# Interface mutations in a nanobody against a RelE/ParE family toxin

The target was a type II toxin-antitoxin system RelE/ParE family toxin from the Parcubacteria group.

Target sequence: MAAKPLLFSEQALVDLQRFVRYYEEAFFELYRDSGVWNEELIIQNYRESARALYLTILHEIEKRLAQWKVLGRKTTTQQKELCFYVGDRLVIVRYIDNRRRRVRVVASIAIDRKPIIF

Starting nanobody, numbered sequentially along the chain: QVQLQESGGGLVQAGGSLRLSCAASGTTYLAFFMGWYRQAPGKEREFVATIDIFGGANYADSVKGRFTISRDNAKNTVYLQMNSLKPEDTAVYYCAVVNGRGRRDPSSAYYWGQGTQVTVSS

Predicted structure:
Amino acid sequence: MAAKPLLFSEQALVDLQRFVRYYEEAFFELYRDSGVWNEELIIQNYRESARALYLTILHEIEKRLAQWKVLGRKTTTQQKELCFYVGDRLVIVRYIDNRRRRVRVVASIAIDRKPIIF
Amino acid sequence: QVQLQESGGGLVQAGGSLRLSCAASGTTYLAFFMGWYRQAPGKEREFVATIDIFGGANYADSVKGRFTISRDNAKNTVYLQMNSLKPEDTAVYYCAVVNGRGRRDPSSAYYWGQGTQVTVSS
Repeated sequence: MAAKPLLFSEQALVDLQRFVRYYEEAFFELYRDSGVWNEELIIQNYRESARALYLTILHEIEKRLAQWKVLGRKTTTQQKELCFYVGDRLVIVRYIDNRRRRVRVVASIAIDRKPIIF
Repeated sequence: QVQLQESGGGLVQAGGSLRLSCAASGTTYLAFFMGWYRQAPGKEREFVATIDIFGGANYADSVKGRFTISRDNAKNTVYLQMNSLKPEDTAVYYCAVVNGRGRRDPSSAYYWGQGTQVTVSS
């Protein structure tokens, strides 16, 4: 069976952007105090790391939700919630099936902001 | 229904430039990945470029440095700037919404546009 088209609401994109921004802030906090300053290398390393992370999260969302199966628990009449781990980070995805347009829409994404443990 | 409409194709001399556009309609939601593919006469459809929602792009080796993919999320539109065009770039160019996994493979597409002809004369 063909994969179910997966689209993203504006809120879900905002949710992802907030996580990337949180990751960026944590990343620059780590380097600010380290005494190792090459801003161009720091920016490049951040972009590569952040991109790898959100692509991994997206891959796991797509792997689970681009199927025709209904997954997760019902939160409202039309909305479902699916929880899973990406690495040790809990990811909570809420989605809606739009049967008329034959698409699945990711409505929101919550990603665990784990503290850094030394 | 999500619909993709390409525009901007045409006839251009070798070394010239074209800018393709692909507008997605029928939805206010955004695809995380969109891409450009092309099909020359007698050949299979092949990957040209993809772009994610945050602007991360990937290119086929044959177009790296000459083509630039971009997107405007407010307009739900994807672009392909094609510079230094060669006769071997002649093809019908298709816009697609694609699955992130295997996005170089045309079988990953959820939706295809109707295509726009690009012809590069020598």

Nothing was measured experimentally; all structures and changes in binding are computational predictions.

## The CDR loops and the target's helices

The first step combined I53->V + N58->D + G100->I in the binder. I53 had rested on target L13, N58 had grazed target R51, and the G100 backbone had hydrogen-bonded to target E62. In a word, predicted binding was better, and this variant became the working design. V53 kept its contact, D58 formed a salt bridge with target R51, and I100 retained the backbone bond while packing against target L58 and E62. Both charge pairing and added packing plausibly helped.

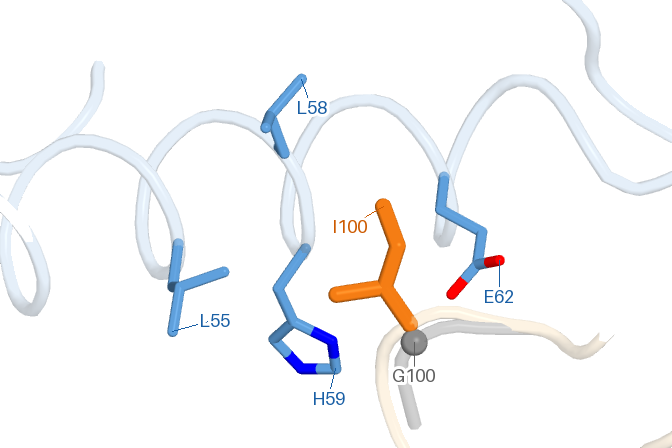
Binder G100->I beside target L55, L58, H59 and E62, with the old side chain gray, the new orange and target residues blue. In every panel, a dashed line is a polar contact in that particular model; the discussion ignores those that don't recur across predictions.

Step two introduced G26->W + F54->P. Binder G26 had brushed the target's R101, while F54 lay against target L16, Q17 and Y54. With these mutations in place, predicted affinity fell sharply, and neither was kept. W26 packed against target R101, but P54 reached only target Y54, suggesting that proline covered too little of this surface.

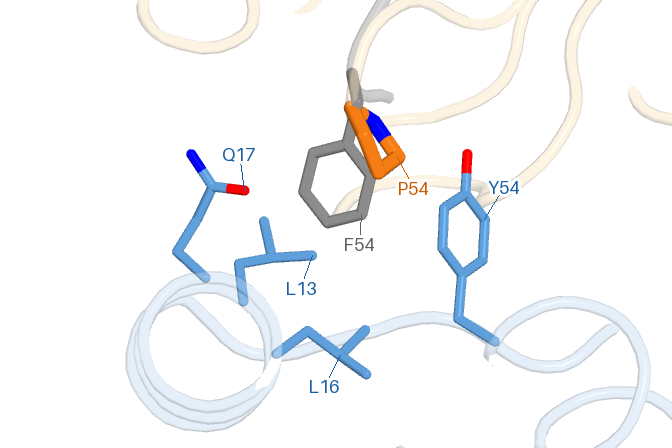
Binder F54->P beside target L13, L16, Q17 and Y54.

Step three made A31->G + R101->S. A31 had lightly touched target L7; the binder's R101 had packed against target H59 and made a backbone hydrogen bond to target E62. The computed effect on binding was an improvement, and both mutations were carried forward. G31 remained marginal, whereas S101 kept the backbone bond and added hydrogen bonds to target H59 and E62. A small hydroxyl side chain probably suited this polar pair, although its contribution was not isolated.

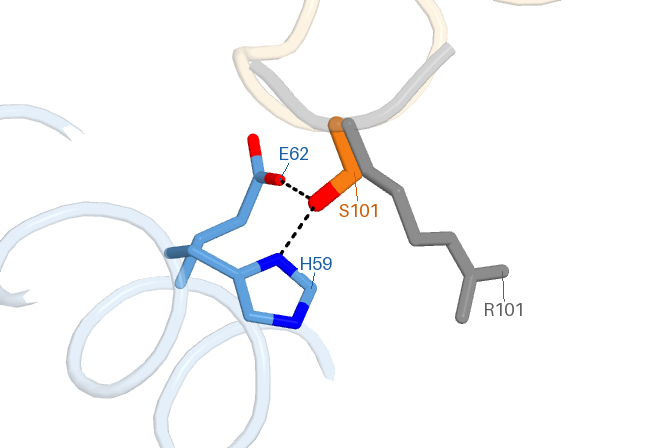
Binder R101->S beside target H59 and E62.

In step four, S101->Y + Y110->L replaced that serine and a tyrosine that contacted target K4 and P5 and hydrogen-bonded to target E62. Modelled binding was far worse than that of the working design, which stood unchanged. Y101 lost the serine's side-chain bonds, L110 touched only target P5, and binder Y111 left that proline. A thinner polar network around target E62 was a likely cause.

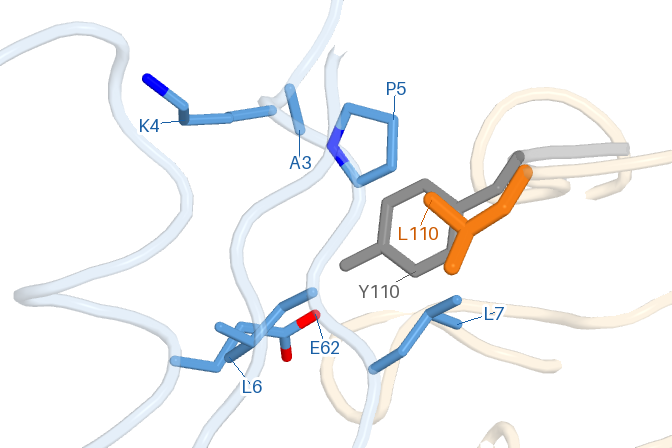
Binder Y110->L beside target K4, P5 and E62.

Step five comprised F33->Y + G56->N + S101->L. F33 had leaned on target L55, G56 had skimmed target R51, and S101 had bonded to target H59 and E62. The prediction, in brief, was much worse, and the set was discarded. Y33 scarcely reached target L55, N56 packed against target R51 while binder D58 lost its salt bridge, and L101 offered packing without hydrogen bonds. The new packing apparently could not replace the polar interactions.

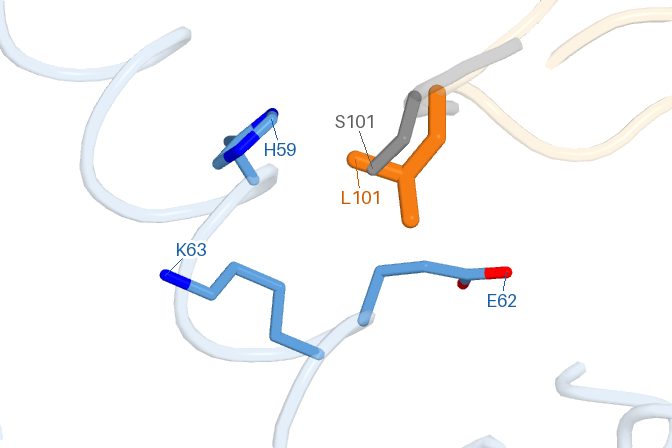
Binder S101->L beside target H59, E62 and K63.

## The hydrophobic patch and its polar edge

Step six tested F32->W + Y110->F + Y111->L. F32 had sat among target F8, L13, Y54 and L58; both tyrosines had touched target P5, with Y110 also engaging target K4 and E62. Once these mutations entered the binder, expected affinity dropped steeply, so they were set aside. W32 additionally reached target L16, but F110 lacked the hydrogen bond, L111 had no stable contact, and binder D58 lost its salt bridge. The larger ring may have disturbed its neighbours, though the tyrosine replacements could also account for the decline.

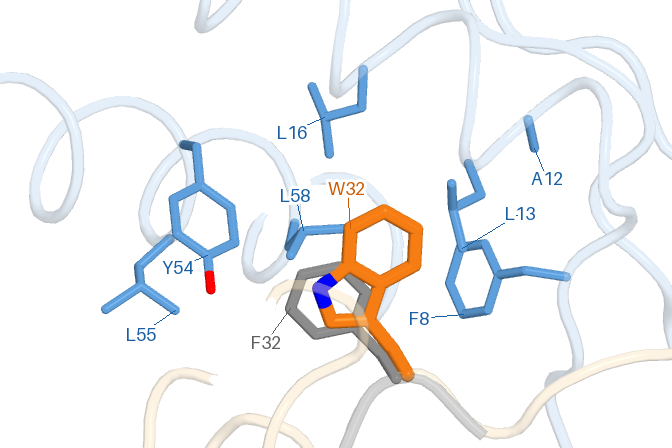
Binder F32->W among target F8, L13, L16, Y54 and L58.

Step seven paired F54->L + V98->T. F54 had covered target L16, Q17 and Y54, whereas V98 had no persistent target contact. Judged against the working design, the predicted effect was an improvement, and both mutations were adopted. L54 retained target L16 and Y54, and T98 stayed off the interface. Binder F32 exchanged target L13 for L55, framework N73 picked up target L13, and binder Y110 lost its hydrogen bond. Leucine may have allowed a closer fit, but the contacts did not clearly explain the gain.

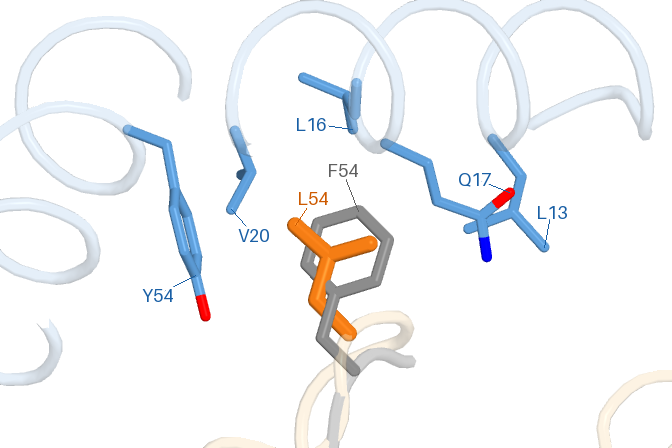
Binder F54->L beside target L13, L16, Q17, V20 and Y54.

Step eight applied Y29->D + F32->D + G56->N. Y29 had lain along target L7, F8, S9 and V105, F32 among target F8, Y54, L55 and L58, and the G56 backbone had bonded to target R51. Computed binding was far poorer than that of the working design, which was retained. The variant could not be placed reliably, so its contacts were unknown. Exchanging aromatic rings for carboxylates against largely nonpolar surfaces was probably costly.

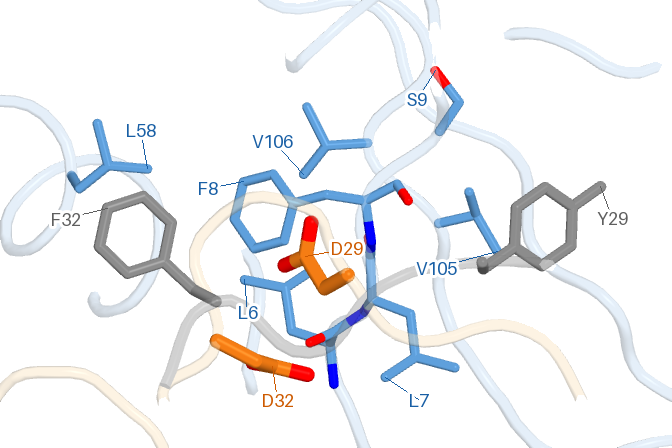
Binder Y29->D + F32->D, overlaid on the earlier pose, near target L7, F8, S9, L58 and V105.

Step nine introduced I100->S + S101->P. I100 had packed against target L58 and E62, and S101 had hydrogen-bonded to target H59 and E62. Put briefly, predicted binding was much worse, and the pair was dropped. S100 kept only its backbone bond, P101 hardly met target E62, and the pose shifted, reducing contacts at binder Y29 and F32. Proline has neither a hydroxyl nor a backbone NH, which likely compounded the loss of isoleucine packing.

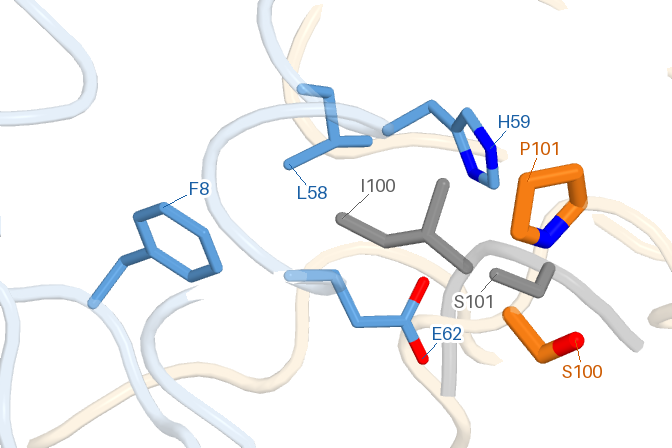
Binder I100->S + S101->P beside target F8, L58, H59 and E62.

Step ten combined F32->Q + L54->R + N99->D. F32 had occupied the patch around target F8, L54 had contacted target L16 and Y54, and N99 had touched target E62. With these substitutions, modelled affinity fell greatly, and none was kept. No dependable pose emerged. Polar groups on the hydrophobic patch and a negative charge near target E62 were both plausible liabilities.

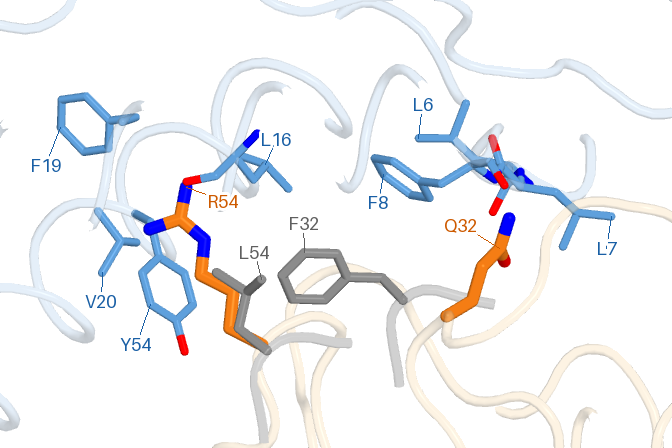
Binder F32->Q + L54->R, overlaid on the earlier pose, near target F8, L16, V20 and Y54.

## CDR2 and target R51

Step eleven made V53->K + D58->Y. V53 had rested on target L13, and D58 had paired with target R51. The predicted effect on binding was a large reduction, leaving the working design unchanged. K53 still touched target L13, and Y58 hydrogen-bonded to target R51 while packing against it and target L55. However, the arginine lost its salt bridges to binder D52 and D58 and its bond to binder G56, suggesting that a neutral ring could not sustain this network.

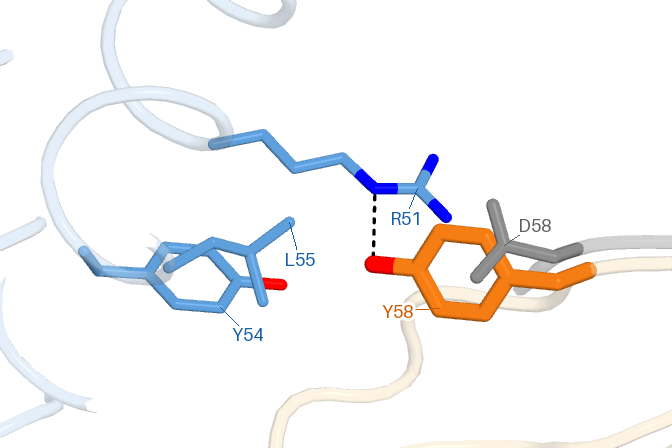
Binder D58->Y beside target R51, Y54 and L55.

Step twelve tested D52->E + V53->Y + G56->D. D52 had engaged target R51 and Y54, V53 target L13, and the G56 backbone target R51. Binding was predicted to be far weaker than that of the working design, and the variant was rejected. E52 and Y53 preserved their predecessors' contacts, and D56 formed a salt bridge with target R51, but binder D58 lost its own and binder L54 left target L16. The added acid may merely have displaced an existing partner, though the contacts only partly explained so large a loss.

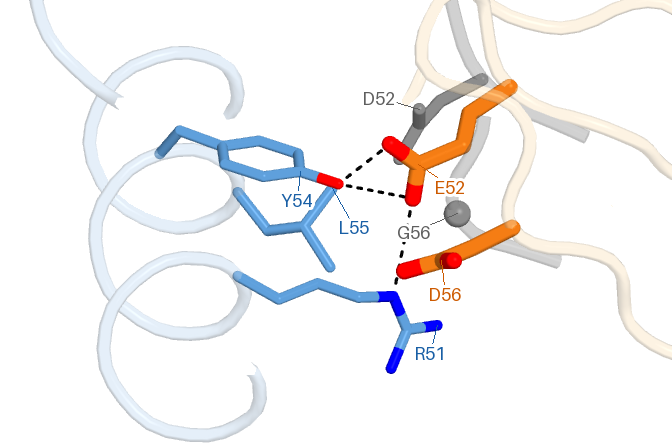
Binder D52->E + G56->D beside target R51, Y54 and L55.

## The helical face and the loop at target P5

Step thirteen paired F33->I + Y110->H, at positions touching target L55 and P5, respectively. In a word, the prediction was worse, and neither mutation was retained. H110 reached target A3 as well as P5, but I33 made no lasting contact, and bonds to target R51 and H59 disappeared elsewhere. The F33 ring may have helped to position the neighbouring loops.

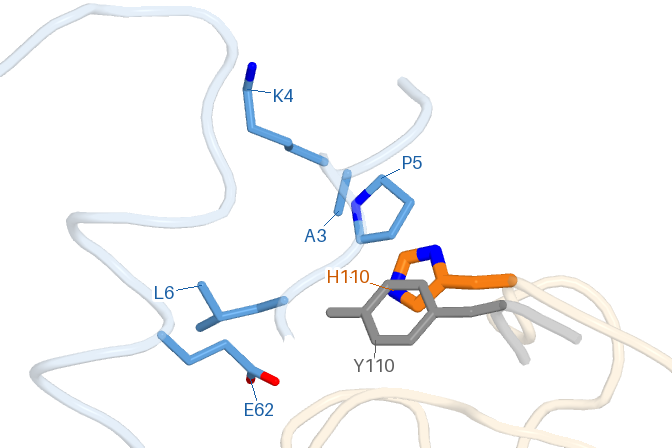
Binder Y110->H beside target A3, K4, P5, L6 and E62.

Step fourteen introduced F32->Y + A57->E. F32 had contacted target F8, Y54, L55 and L58, while A57 had grazed target R51. When the binder carried both mutations, computed affinity fell sharply, and they were discarded. Y32 kept only target F8 and L58, E57 formed no salt bridge, and binder G56 and D58 lost their bonds to target R51. The added hydroxyl perhaps fitted the hydrophobic patch poorly.

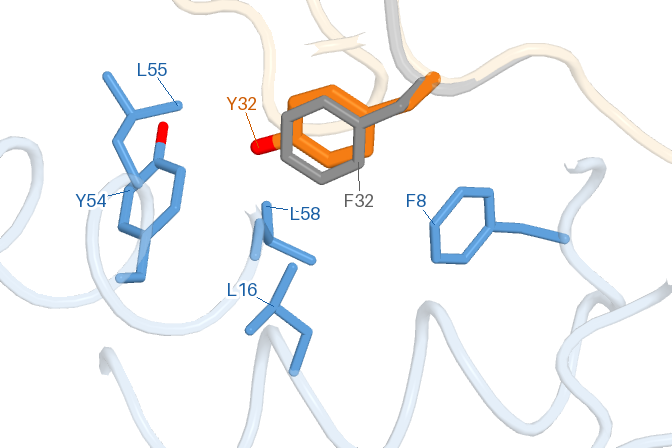
Binder F32->Y among target F8, L16, Y54, L55 and L58.

Step fifteen comprised F33->S + L54->P + D58->E. F33 had touched target L55, L54 target L16 and Y54, and D58 target R51. The modelled effect on binding was a steep reduction, so the working design stood. S33 lost its contact, although P54 kept both partners and E58 preserved the salt bridge. Removal of the ring, or proline's constraint on CDR2, where G56 lost its backbone bond, could have been responsible.

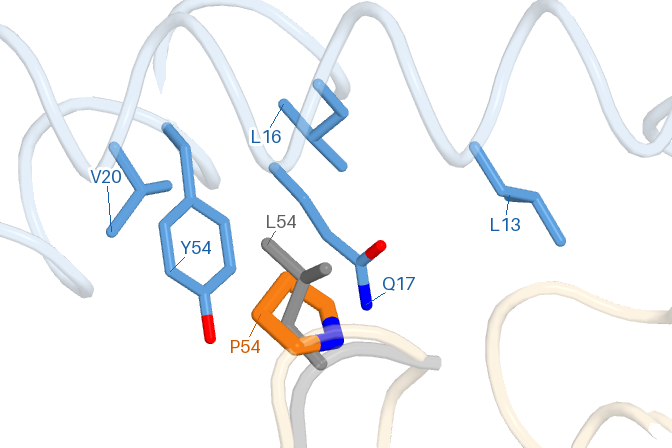
Binder L54->P beside target L13, L16, Q17, V20 and Y54.

Step sixteen applied F32->Y + Y110->T, altering the ring on the hydrophobic patch and a tyrosine against target P5. Expected binding was much poorer than that of the working design, and the pair was dropped. Y32 gained a hydrogen bond to target Y54 but lost target L55, while T110 kept its contact. Binder G56 and D58 again lost their bonds to target R51. This recurrence implicated tyrosine at binder position 32, although it was never tested alone.

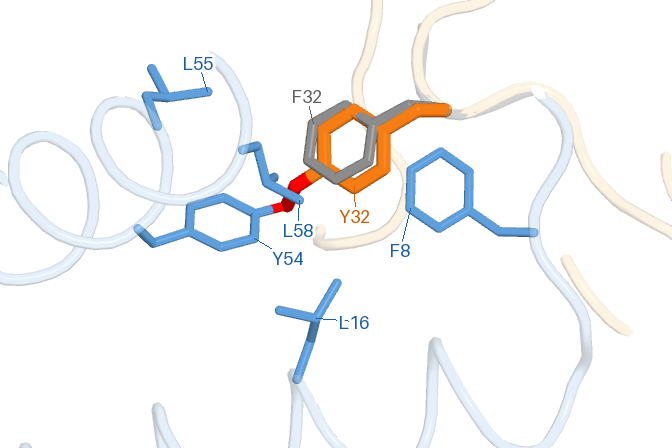
Binder F32->Y beside target F8, L16, Y54, L55 and L58.

Step seventeen combined L54->N + S101->D. L54 had packed against target L16 and Y54, and S101 had bonded to target H59 and E62. In short, predicted binding was far worse, and neither mutation was adopted. The binder's placement was too uncertain to assign contacts. Asparagine probably matched the nonpolar surface poorly, and aspartate may have repelled target E62.

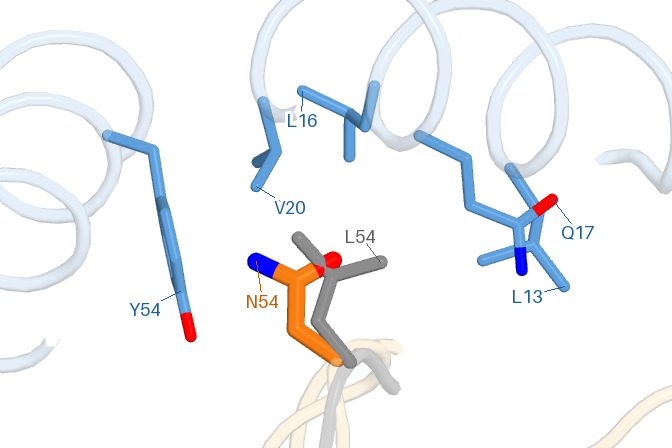
Binder L54->N, overlaid on the earlier pose, near target L13, L16, Q17, V20 and Y54.

## The interface as a whole

The best design was the one reached at step seven, carrying A31->G + I53->V + F54->L + N58->D + V98->T + G100->I + R101->S. It was predicted to bind far better than the starting nanobody, with a confidently modelled interface.

Final sequence: QVQLQESGGGLVQAGGSLRLSCAASGTTYLGFFMGWYRQAPGKEREFVATIDVLGGADYADSVKGRFTISRDNAKNTVYLQMNSLKPEDTAVYYCAVTNISGRRDPSSAYYWGQGTQVTVSS

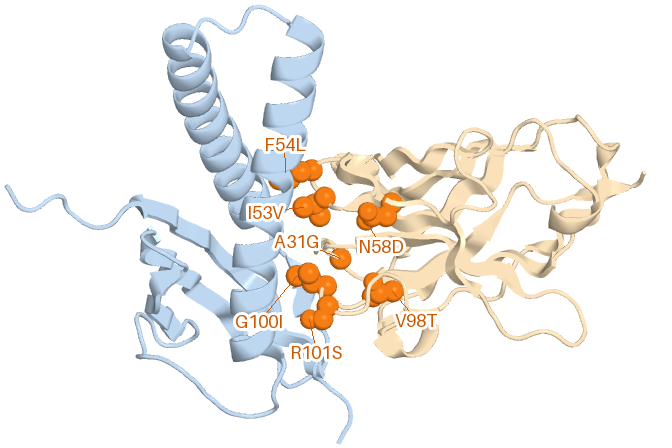
The final complex, with the target pale blue, the binder pale orange and side chains differing from the start as orange spheres.

The predictions favor a hydrophobic centre flanked by specific polar contacts. The centre comprises binder F32 against target F8, Y54, L55 and L58, binder F33 against target L55, and aliphatic binder V53 and L54 against target L13 and L16. Alongside, binder Y29 and the L30 backbone engage the strand around target F8, while binder Y110 and Y111 cover target P5.

On one flank, the favored arrangement surrounds target R51 with binder D52, D58 and the G56 backbone. On the other, it places a hydrophobic binder I100 against target L58 and a small, hydrogen-bonding binder S101 beside target H59 and E62. Because every step combined mutations, these preferences remain inferences. The predictions argue against polar or enlarged side chains at binder position 32, proline or polar residues at 54, bulk, proline or negative charge at 101, and new contacts made at the expense of the network around target R51.